Client: What should I make of the methionine in the target's N-terminal loop?

Consultant: It offers a flexible, greasy side chain for a binder to lean on, in a site made mostly of loops and helices. The target is a RimJ/RimL family protein N-acetyltransferase from Streptosporangiales. Nothing here is measured: all structures and effects on binding are a model's predictions.

Client: The target sequence is MIFAMTALRPLTDADAAVIASWIDSDEALVLWSGKAGFTWPFDGGQLLAFRAADPARRLLVAPGPDGRPVGHVMLRPDGTPRSLRLGMVLVAPDARGRGHGEALVRAALGAAFAGPDVERVTLGVYAHNHGARRLYERLGFREEEVHGGSVQVGETWWTSVTMALPRPARLRG

My starting design, a 64-residue minibinder, is MEFMSEKELEEVNKELMEIYKLFKEKKDKKKGIKKFEKLLEKYKDESEAIYNYLQFFIWMILKE

Co-folded model of the target and the binder:
């Protein structure tokens, strides 16, 4: 089904170990978490400590049919008033490539804009990830800024792009 | 989510999926719009969080 819905819930302590197990390399950890300060080897304890360090971080989980996580996403303030950053998007390895990432982002946007004070959502995407950039553009995101050489992955520096989605106009109101 | 229970979201998401099918699979825009309006009205004075959640998804469905 092209349009899939998922109900996000807060990360639980039990979820953290499962989600950490989805990251299989130091490179994958950097690509997923950016500047979060995680170290390899990664584990659920680091994710729980990250949540505890800043109560403004909303770590959210998409549950599968059995209640176990199949996706993770974070919403946090992005340093600009009335703006949230969407990040740390991750899909369970056995669920990848099936539209779950798009559904996860849609669910995160729904959760973000449920808050009346949220006027926009931002995210980062690597410039060469053309598939993700096209997905975000289709969801209504527009590019705001390009950050050349902003992330080091091994011996290579990757360019990232910040994209933003303003709160959509209401149908009534 | 602190504003919306998981059970409420599941129920709301079932309604949104039916509305999506009306627009995209059955091509019944009139019935789809009617269901949108009824669902919004149900939550308008009940839950600001769910109302705003619905406004986002209705916008998403209509723009696609």
């Amino acid at each position: 089904m092209i349009f899939a819905m998922t109900a996000l819930r807060p990360l639980t302590d039990a979820d953290a170990a499962v989600i950490a197990s989805w990251i299989d390399s130091d490179e994958a950890l950097v690509l997923w978490s950016g500047k979060a300060g995680f170290t390899w080897p990664f584990d659920g304890g680091q994710l729980l400590a990250f949540r505890a360090a800043d109560p403004a971080r909303r770590l959210l989980v998409a549950p599968g049919p059995d209640g176990r996580p199949v996706g993770h996403v974070m919403l946090r303030p992005d340093g600009t008033p009335r703006s949230l950053r969407l990040g740390m998007v991750l899909v369970a390895p056995d669920a990848r490539g099936r539209g779950h990432g798009e559904a996860l982002v849609r669910a995160a946007l729904g959760a973000a804009f449920a808050g009346p004070d949220v006027e926009r959502v931002t995210l980062g995407v690597y410039a060469h990830n053309h598939g993700a950039r096209r997905l975000y553009e289709r969801l209504g995101f527009r590019e705001e800024e390009v950050h050349g050489g902003s992330v080091q992955v091994g011996e290579t520096w990757w360019t990232s792009v910040t994209m933003a989605l303003p709160r959509p106009a209401r149908l009534r109101g | 989510m602190e504003f919306m229970s998981e059970k409420e979201l599941e129920e709301v998401n079932k309604e949104l999926m039916e509305i999506y099918k009306l627009f995209k699979e059955k091509k019944d825009k009139k019935k789809g719009i009617k269901k949108f309006e009824k669902l919004l009205e149900k939550y308008k004075d009940e839950s600001e969080a769910i109302y705003n959640y619905l406004q986002f998804f209705i916008w998403m469905i209509l723009k696609e």

I'm thinking about Y53S, F56L and I61M for the binder. Worth it?

Consultant: Probably not; binding is predicted to fall sharply. In the binder's third helix, Y53 rests on target G110, F56 on target L109, G110, F113 and P168, and I61 on target F3. The variant cannot be placed reliably. Losing two aromatic rings may strip too much nonpolar surface, but no single edit can be blamed.

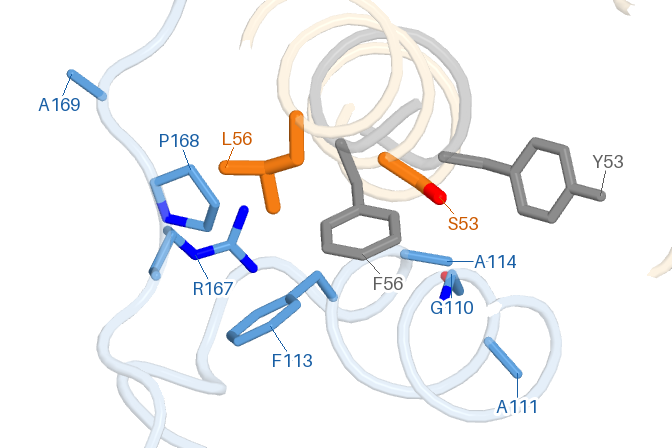
F56L and Y53S on the earlier pose near target G110, F113 and P168, with old side chains gray, new ones orange and target residues blue. Throughout, dashed lines are the polar contacts of just the one model drawn; the text goes by what most predictions agree on, which may be fewer bonds.

Client: How does E64R compare with the running best, still the starting design?

Consultant: It falls short in predicted affinity. The binder's terminal E64 forms a salt bridge with target R106, though it also lies near the like-charged target E102. Arginine finds no lasting contact, which suggests that R106 matters more to the charge preferred here.

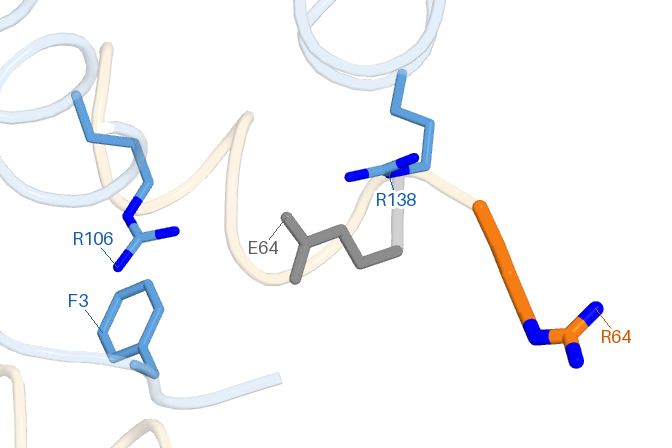
E64R with target F3, R106 and R138.

Client: Would M1F, E2D and I58S together bind better or worse?

Consultant: Far worse, by prediction. Binder M1 only grazes target R58 and A111, and its neighbor E2 has no steady partner, while I58 in the third helix leans on target L171. No dependable pose emerges. Serine's loss of hydrophobic bulk is a plausible cause, though it is not isolated.

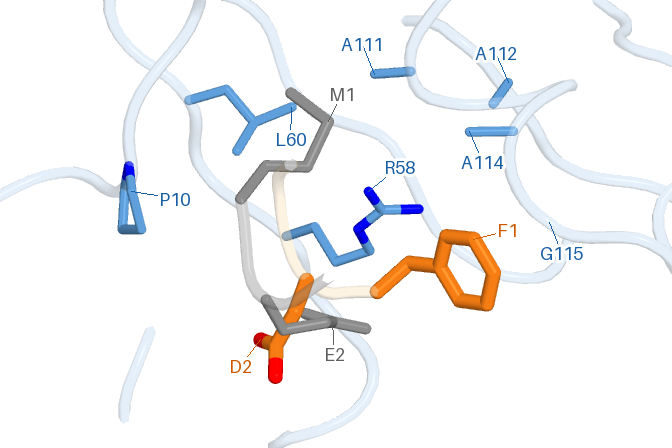
M1F and E2D on the earlier pose near target P10, R58 and A111.

Client: Is E37V worth making?

Consultant: Not for binding; no real change is expected. In the binder's second helix, valine sits against target R172, which glutamate only brushes. Meanwhile binder E64 loses its salt bridge to target R106, so the effects may cancel.

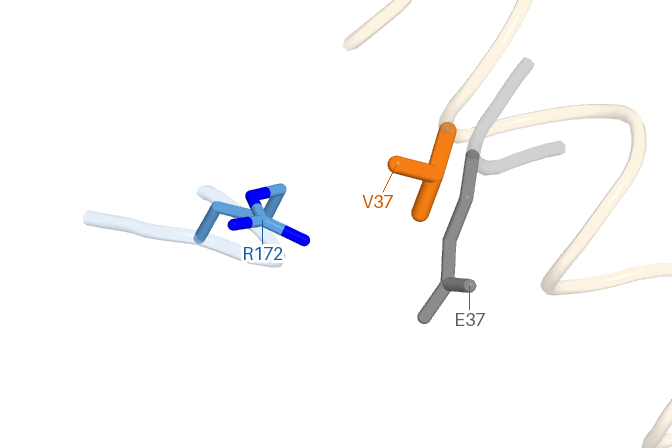
E37V beside target R172.

Client: How does F57W measure up?

Consultant: It outperforms the running best in predicted binding and replaces it. In the third helix, tryptophan keeps phenylalanine's contacts with target F3, M5 and R106 but gives up G110, and binder E64 now reaches target F3. The broader ring may cover the methionine and the arginine's stem more fully.

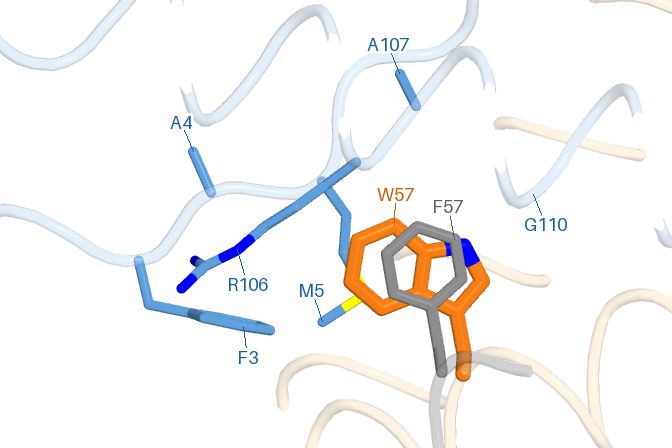
F57W among target F3, M5, R106 and G110.

Client: On top of W57, would M17A, E48D and I61Q be better or worse?

Consultant: Much worse, the model predicts. Binder M17, in the first helix, lies on target M5, E48 on target P116 and I61 on target F3; their replacements merely skim the target. Binder N13 and L16 also lose target M5, and W57 loses target F3. New contacts from binder Y20 and Y53 apparently cannot make up for this thinner cover of the loop.

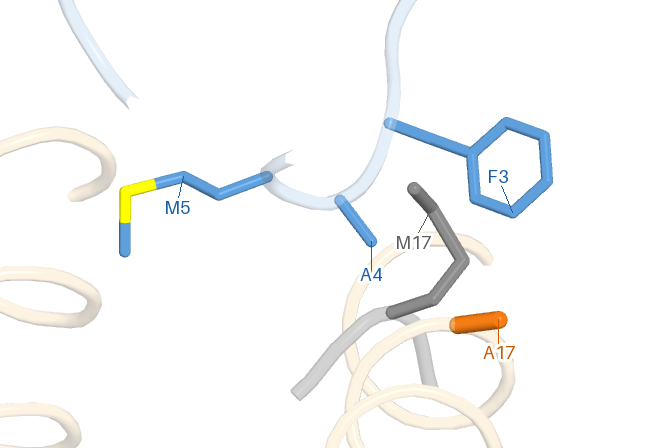
M17A near target F3, A4 and M5.

Client: I'm considering M1F, L9T and E64D. Worth it?

Consultant: Probably, yes. A gain in binding is predicted, and this candidate becomes the running best. Binder F1 settles against target P77 and L84, a nonpolar patch suited to a ring, where methionine had only glancing contacts elsewhere. Binder T9 keeps leucine's contact with target A7. Binder D64 retains the salt bridge to target R106 and is no longer close to target E102, though it leaves target F3, as does W57. Any of the edits could be responsible.

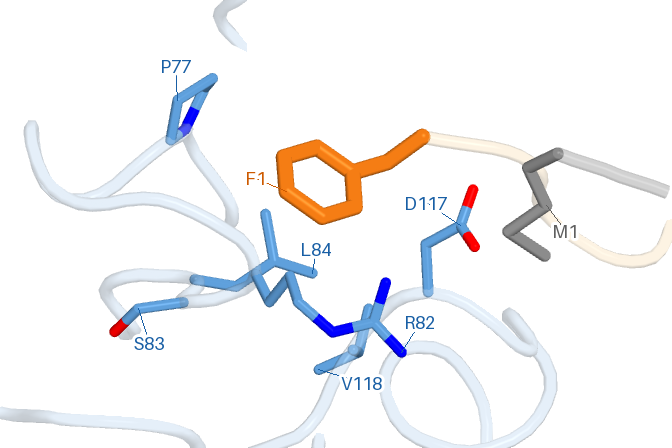
M1F, with the old binder laid onto the new pose, near target P77 and L84.

Client: Where do F1M, M17Q and W57F stand against that design?

Consultant: Far short of it in predicted affinity, with no trustworthy pose. The edits undo the binder's ring at target P77 and L84, shrink the ring at target M5 and R106, and put a polar amide where methionine meets target F3 and M5. Several hydrophobic contacts are probably weakened at once.

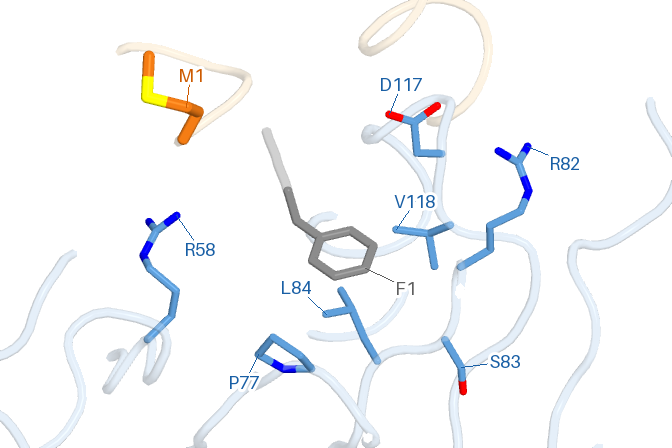
F1M on the earlier pose near target R58, P77 and L84.

Client: Better or worse with A49M, Q55E and I58Y?

Consultant: Far worse in the prediction. Binder Q55 lies along target R170 and hydrogen-bonds to the backbone of target L171, binder I58 touches L171, and binder A49 grazes target A114. The pose shifts, and none of the new residues holds a contact. Glutamate cannot donate a hydrogen bond as glutamine can, and tyrosine may be too bulky.

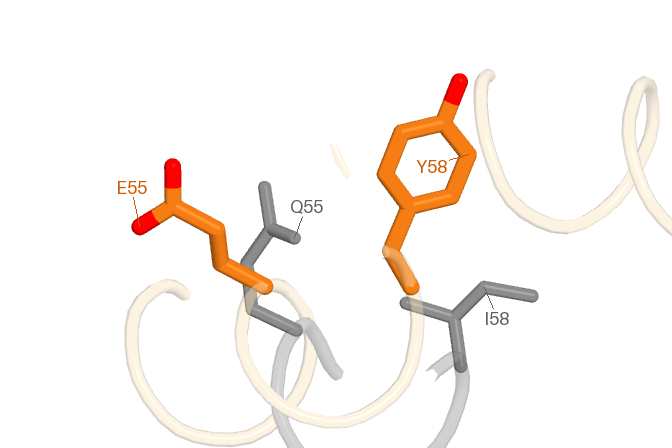
Q55E and I58Y, with the old binder laid onto the new pose and no target residue close enough to draw.

Client: Are A49L, I50K and D64E worth a try?

Consultant: Probably not; a steep drop in binding is predicted, and the pose is unresolved. Binder A49 is at the fringe by target A114, I50 has no stable partner, and D64 pairs with target R106. Lysine at 50 might disturb the binder's own packing, but the contacts don't settle it.

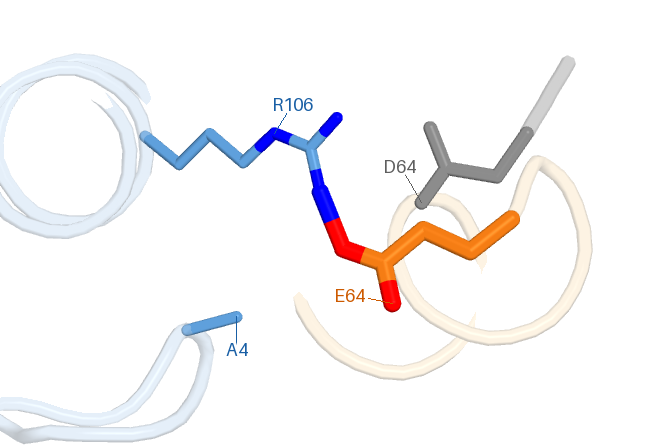
D64E near target A4 and R106.

Client: How does the binder's F3M compare?

Consultant: It closely matches the running best in predicted affinity. This loop phenylalanine only skims target R58, A111 and A112. Methionine nestles against target R58 and L60, and binder F56 regains target P168, but the extra contact brings no evident benefit.

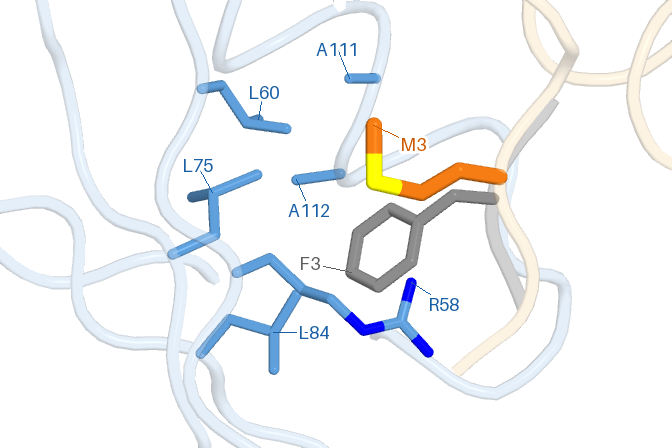
Binder F3M near target R58, L60, A111 and A112.

Client: Would E2L, Y20T and Y51F bind better or worse?

Consultant: Much worse, as modelled. Binder L2 gains target P10 and F51 moves closer onto target R170, but T20 scarcely reaches target M5, which tyrosine covers. Binder F1, M4 and E6 also lose target L84, A114 and R9, respectively. The new contacts seem to come at the expense of established ones.

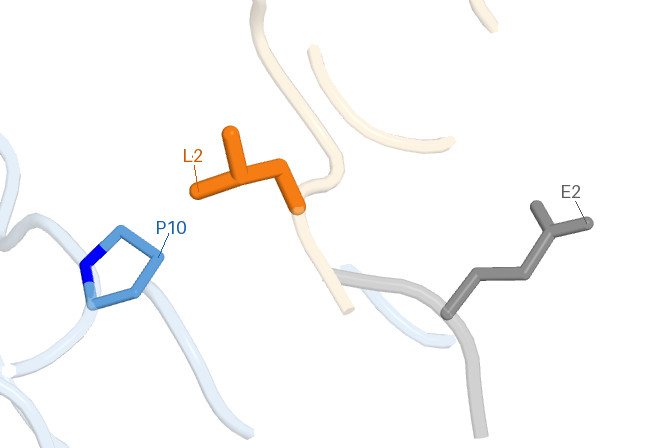
E2L, with the old binder laid onto the new pose, beside target P10.

Client: Is L16I worthwhile?

Consultant: Not for binding; it is expected to stay about level. Either side chain in the first helix touches target M5, as befits similarly sized hydrophobes. Elsewhere there are trades: binder W57 regains target F3, for example, while Y20 leaves target M5.

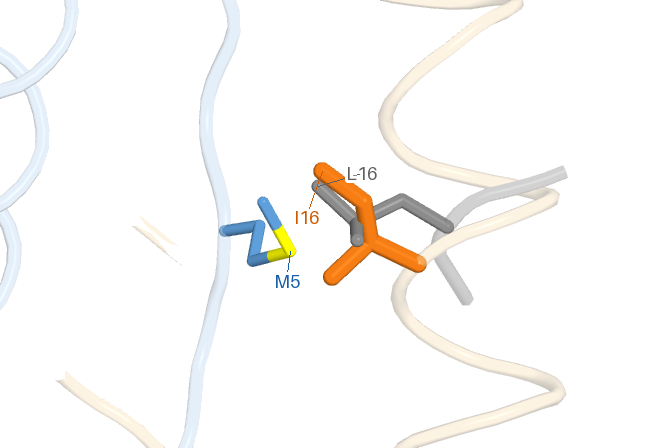
L16I beside target M5.

Client: How do Y20I, E37D and F56V fare against the running best?

Consultant: They fall far short in predicted binding. Binder V56 keeps target F113 but loses L109 and G110, presumably for lack of reach. Binder I20 leaves target M5, as do L16, M17 and W57. Binder D37 gains a salt bridge with target R172, which does not rescue the candidate.

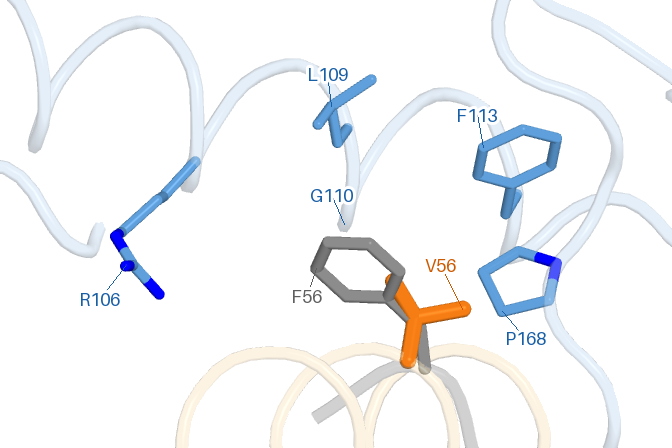
F56V near target L109, G110 and F113.

Client: Better or worse with E6K, K21E and I61V?

Consultant: Far worse, according to the model. Binder E6 lies against target R9; lysine loses that contact, perhaps through charge repulsion. Binder positions 21 and 61 have no steady partner before or after. The binder's N-terminus rearranges, with E2 gaining a salt bridge to target R58 while F1 loses target L84.

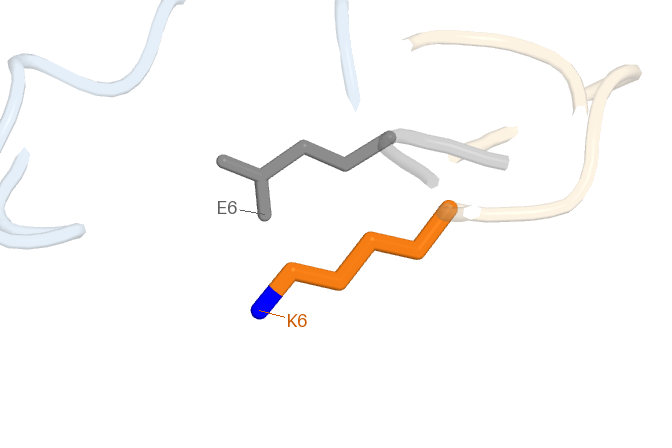
E6K, with the old binder laid onto the new pose and no target residue near enough to draw.

Client: I'm thinking about Y51L alone. Worth it?

Consultant: Probably not; predicted binding drops sharply, and no reliable pose remains. Binder Y51 only brushes target R170, so its contacts don't explain this. The tyrosine may help support the binder's third helix.

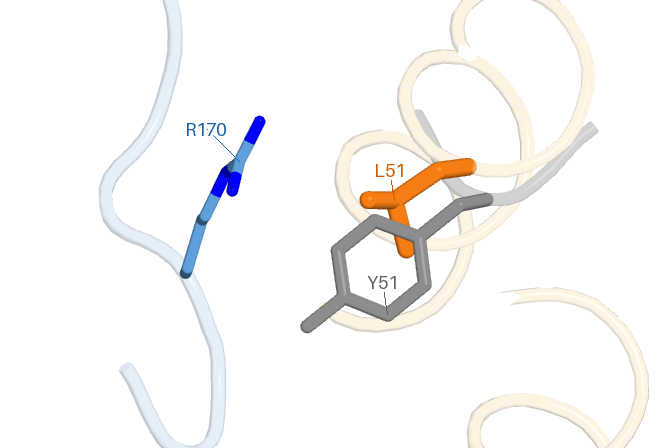
Y51L on the earlier pose beside target R170.

Client: How do K21R, E37M and D64E compare?

Consultant: They match the running best closely in predicted affinity, so it stays. Binder R21 remains off the target, and M37 rests on target R172 as glutamate does. Binder E64 keeps the bridge to target R106 and touches target F3, but again approaches target E102. Either acid appears acceptable there.

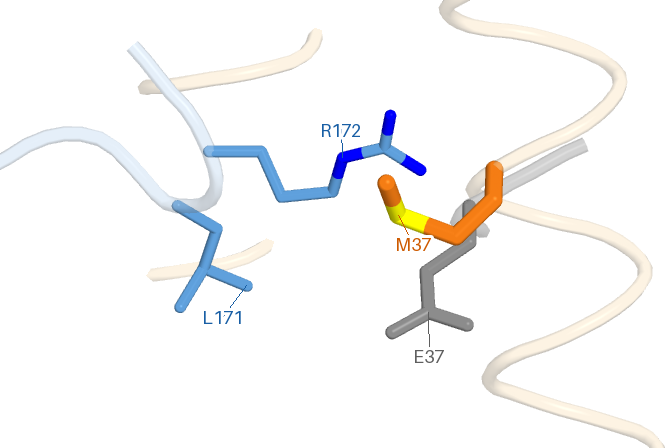
E37M near target L171 and R172.

Client: Would A49M by itself be better or worse?

Consultant: Neither; about the same is predicted. Methionine makes fuller contact with target A114 than alanine does, to no clear advantage. This suggests that the earlier loss with A49M, Q55E and I58Y involves the other edits.

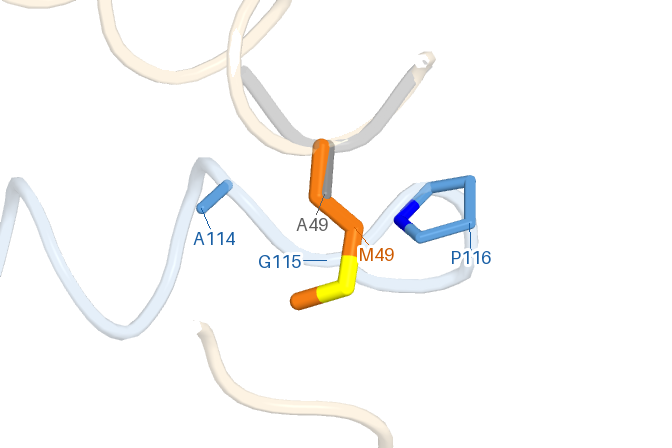
A49M near target A114, G115 and P116.

Client: Are N52K, M60I and K63P worth making?

Consultant: Probably not; binding is predicted to fall steeply, with no credible pose. Binder N52 hydrogen-bonds to target R170 and the backbone of target A114. Binder M60 lies against target R106 and L139, and K63 hydrogen-bonds to the backbone of target R138. Lysine could repel R170, and proline can neither make that bond nor sit easily in a helix, but the effects cannot be separated.

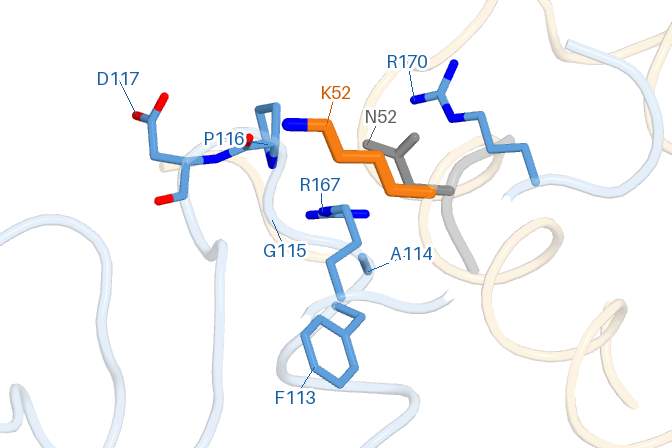
N52K on the earlier pose near target A114, P116 and R170.

Client: Which design comes out best overall?

Consultant: The one carrying M1F, L9T, F57W and E64D. It is predicted to bind better than the start, with a confidently modelled interface: FEFMSEKETEEVNKELMEIYKLFKEKKDKKKGIKKFEKLLEKYKDESEAIYNYLQFWIWMILKD

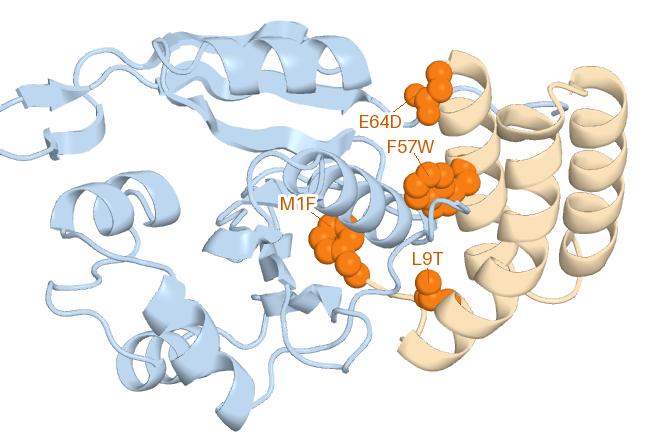
The final complex, with the target pale blue, the binder pale orange and side chains that differ from the start as orange spheres.

Client: So what does this target want from a binder?

Consultant: The predictions favor broad hydrophobic cover of target M5 and the helix running from R106 to A114. On the binder, that means tryptophan at 57, the only edit to improve predicted binding alone, beside aromatic Y53 and F56, with L16, M17 and Y20 around target M5. Binder F1 at target P77 and L84, and I58 at target L171, extend that cover, though their individual value is not isolated.

Around it, the predictions favor keeping the binder's hydrogen-bonding N52, Q55 and K63, an acid at 64 facing target R106, and Y51 despite its slight contact. Binder positions 3, 37 and 49 tolerate the single edits tried, without gain. The things to avoid are arginine at 64, leucine at 51, and combinations that make the central hydrophobic side chains smaller or more polar.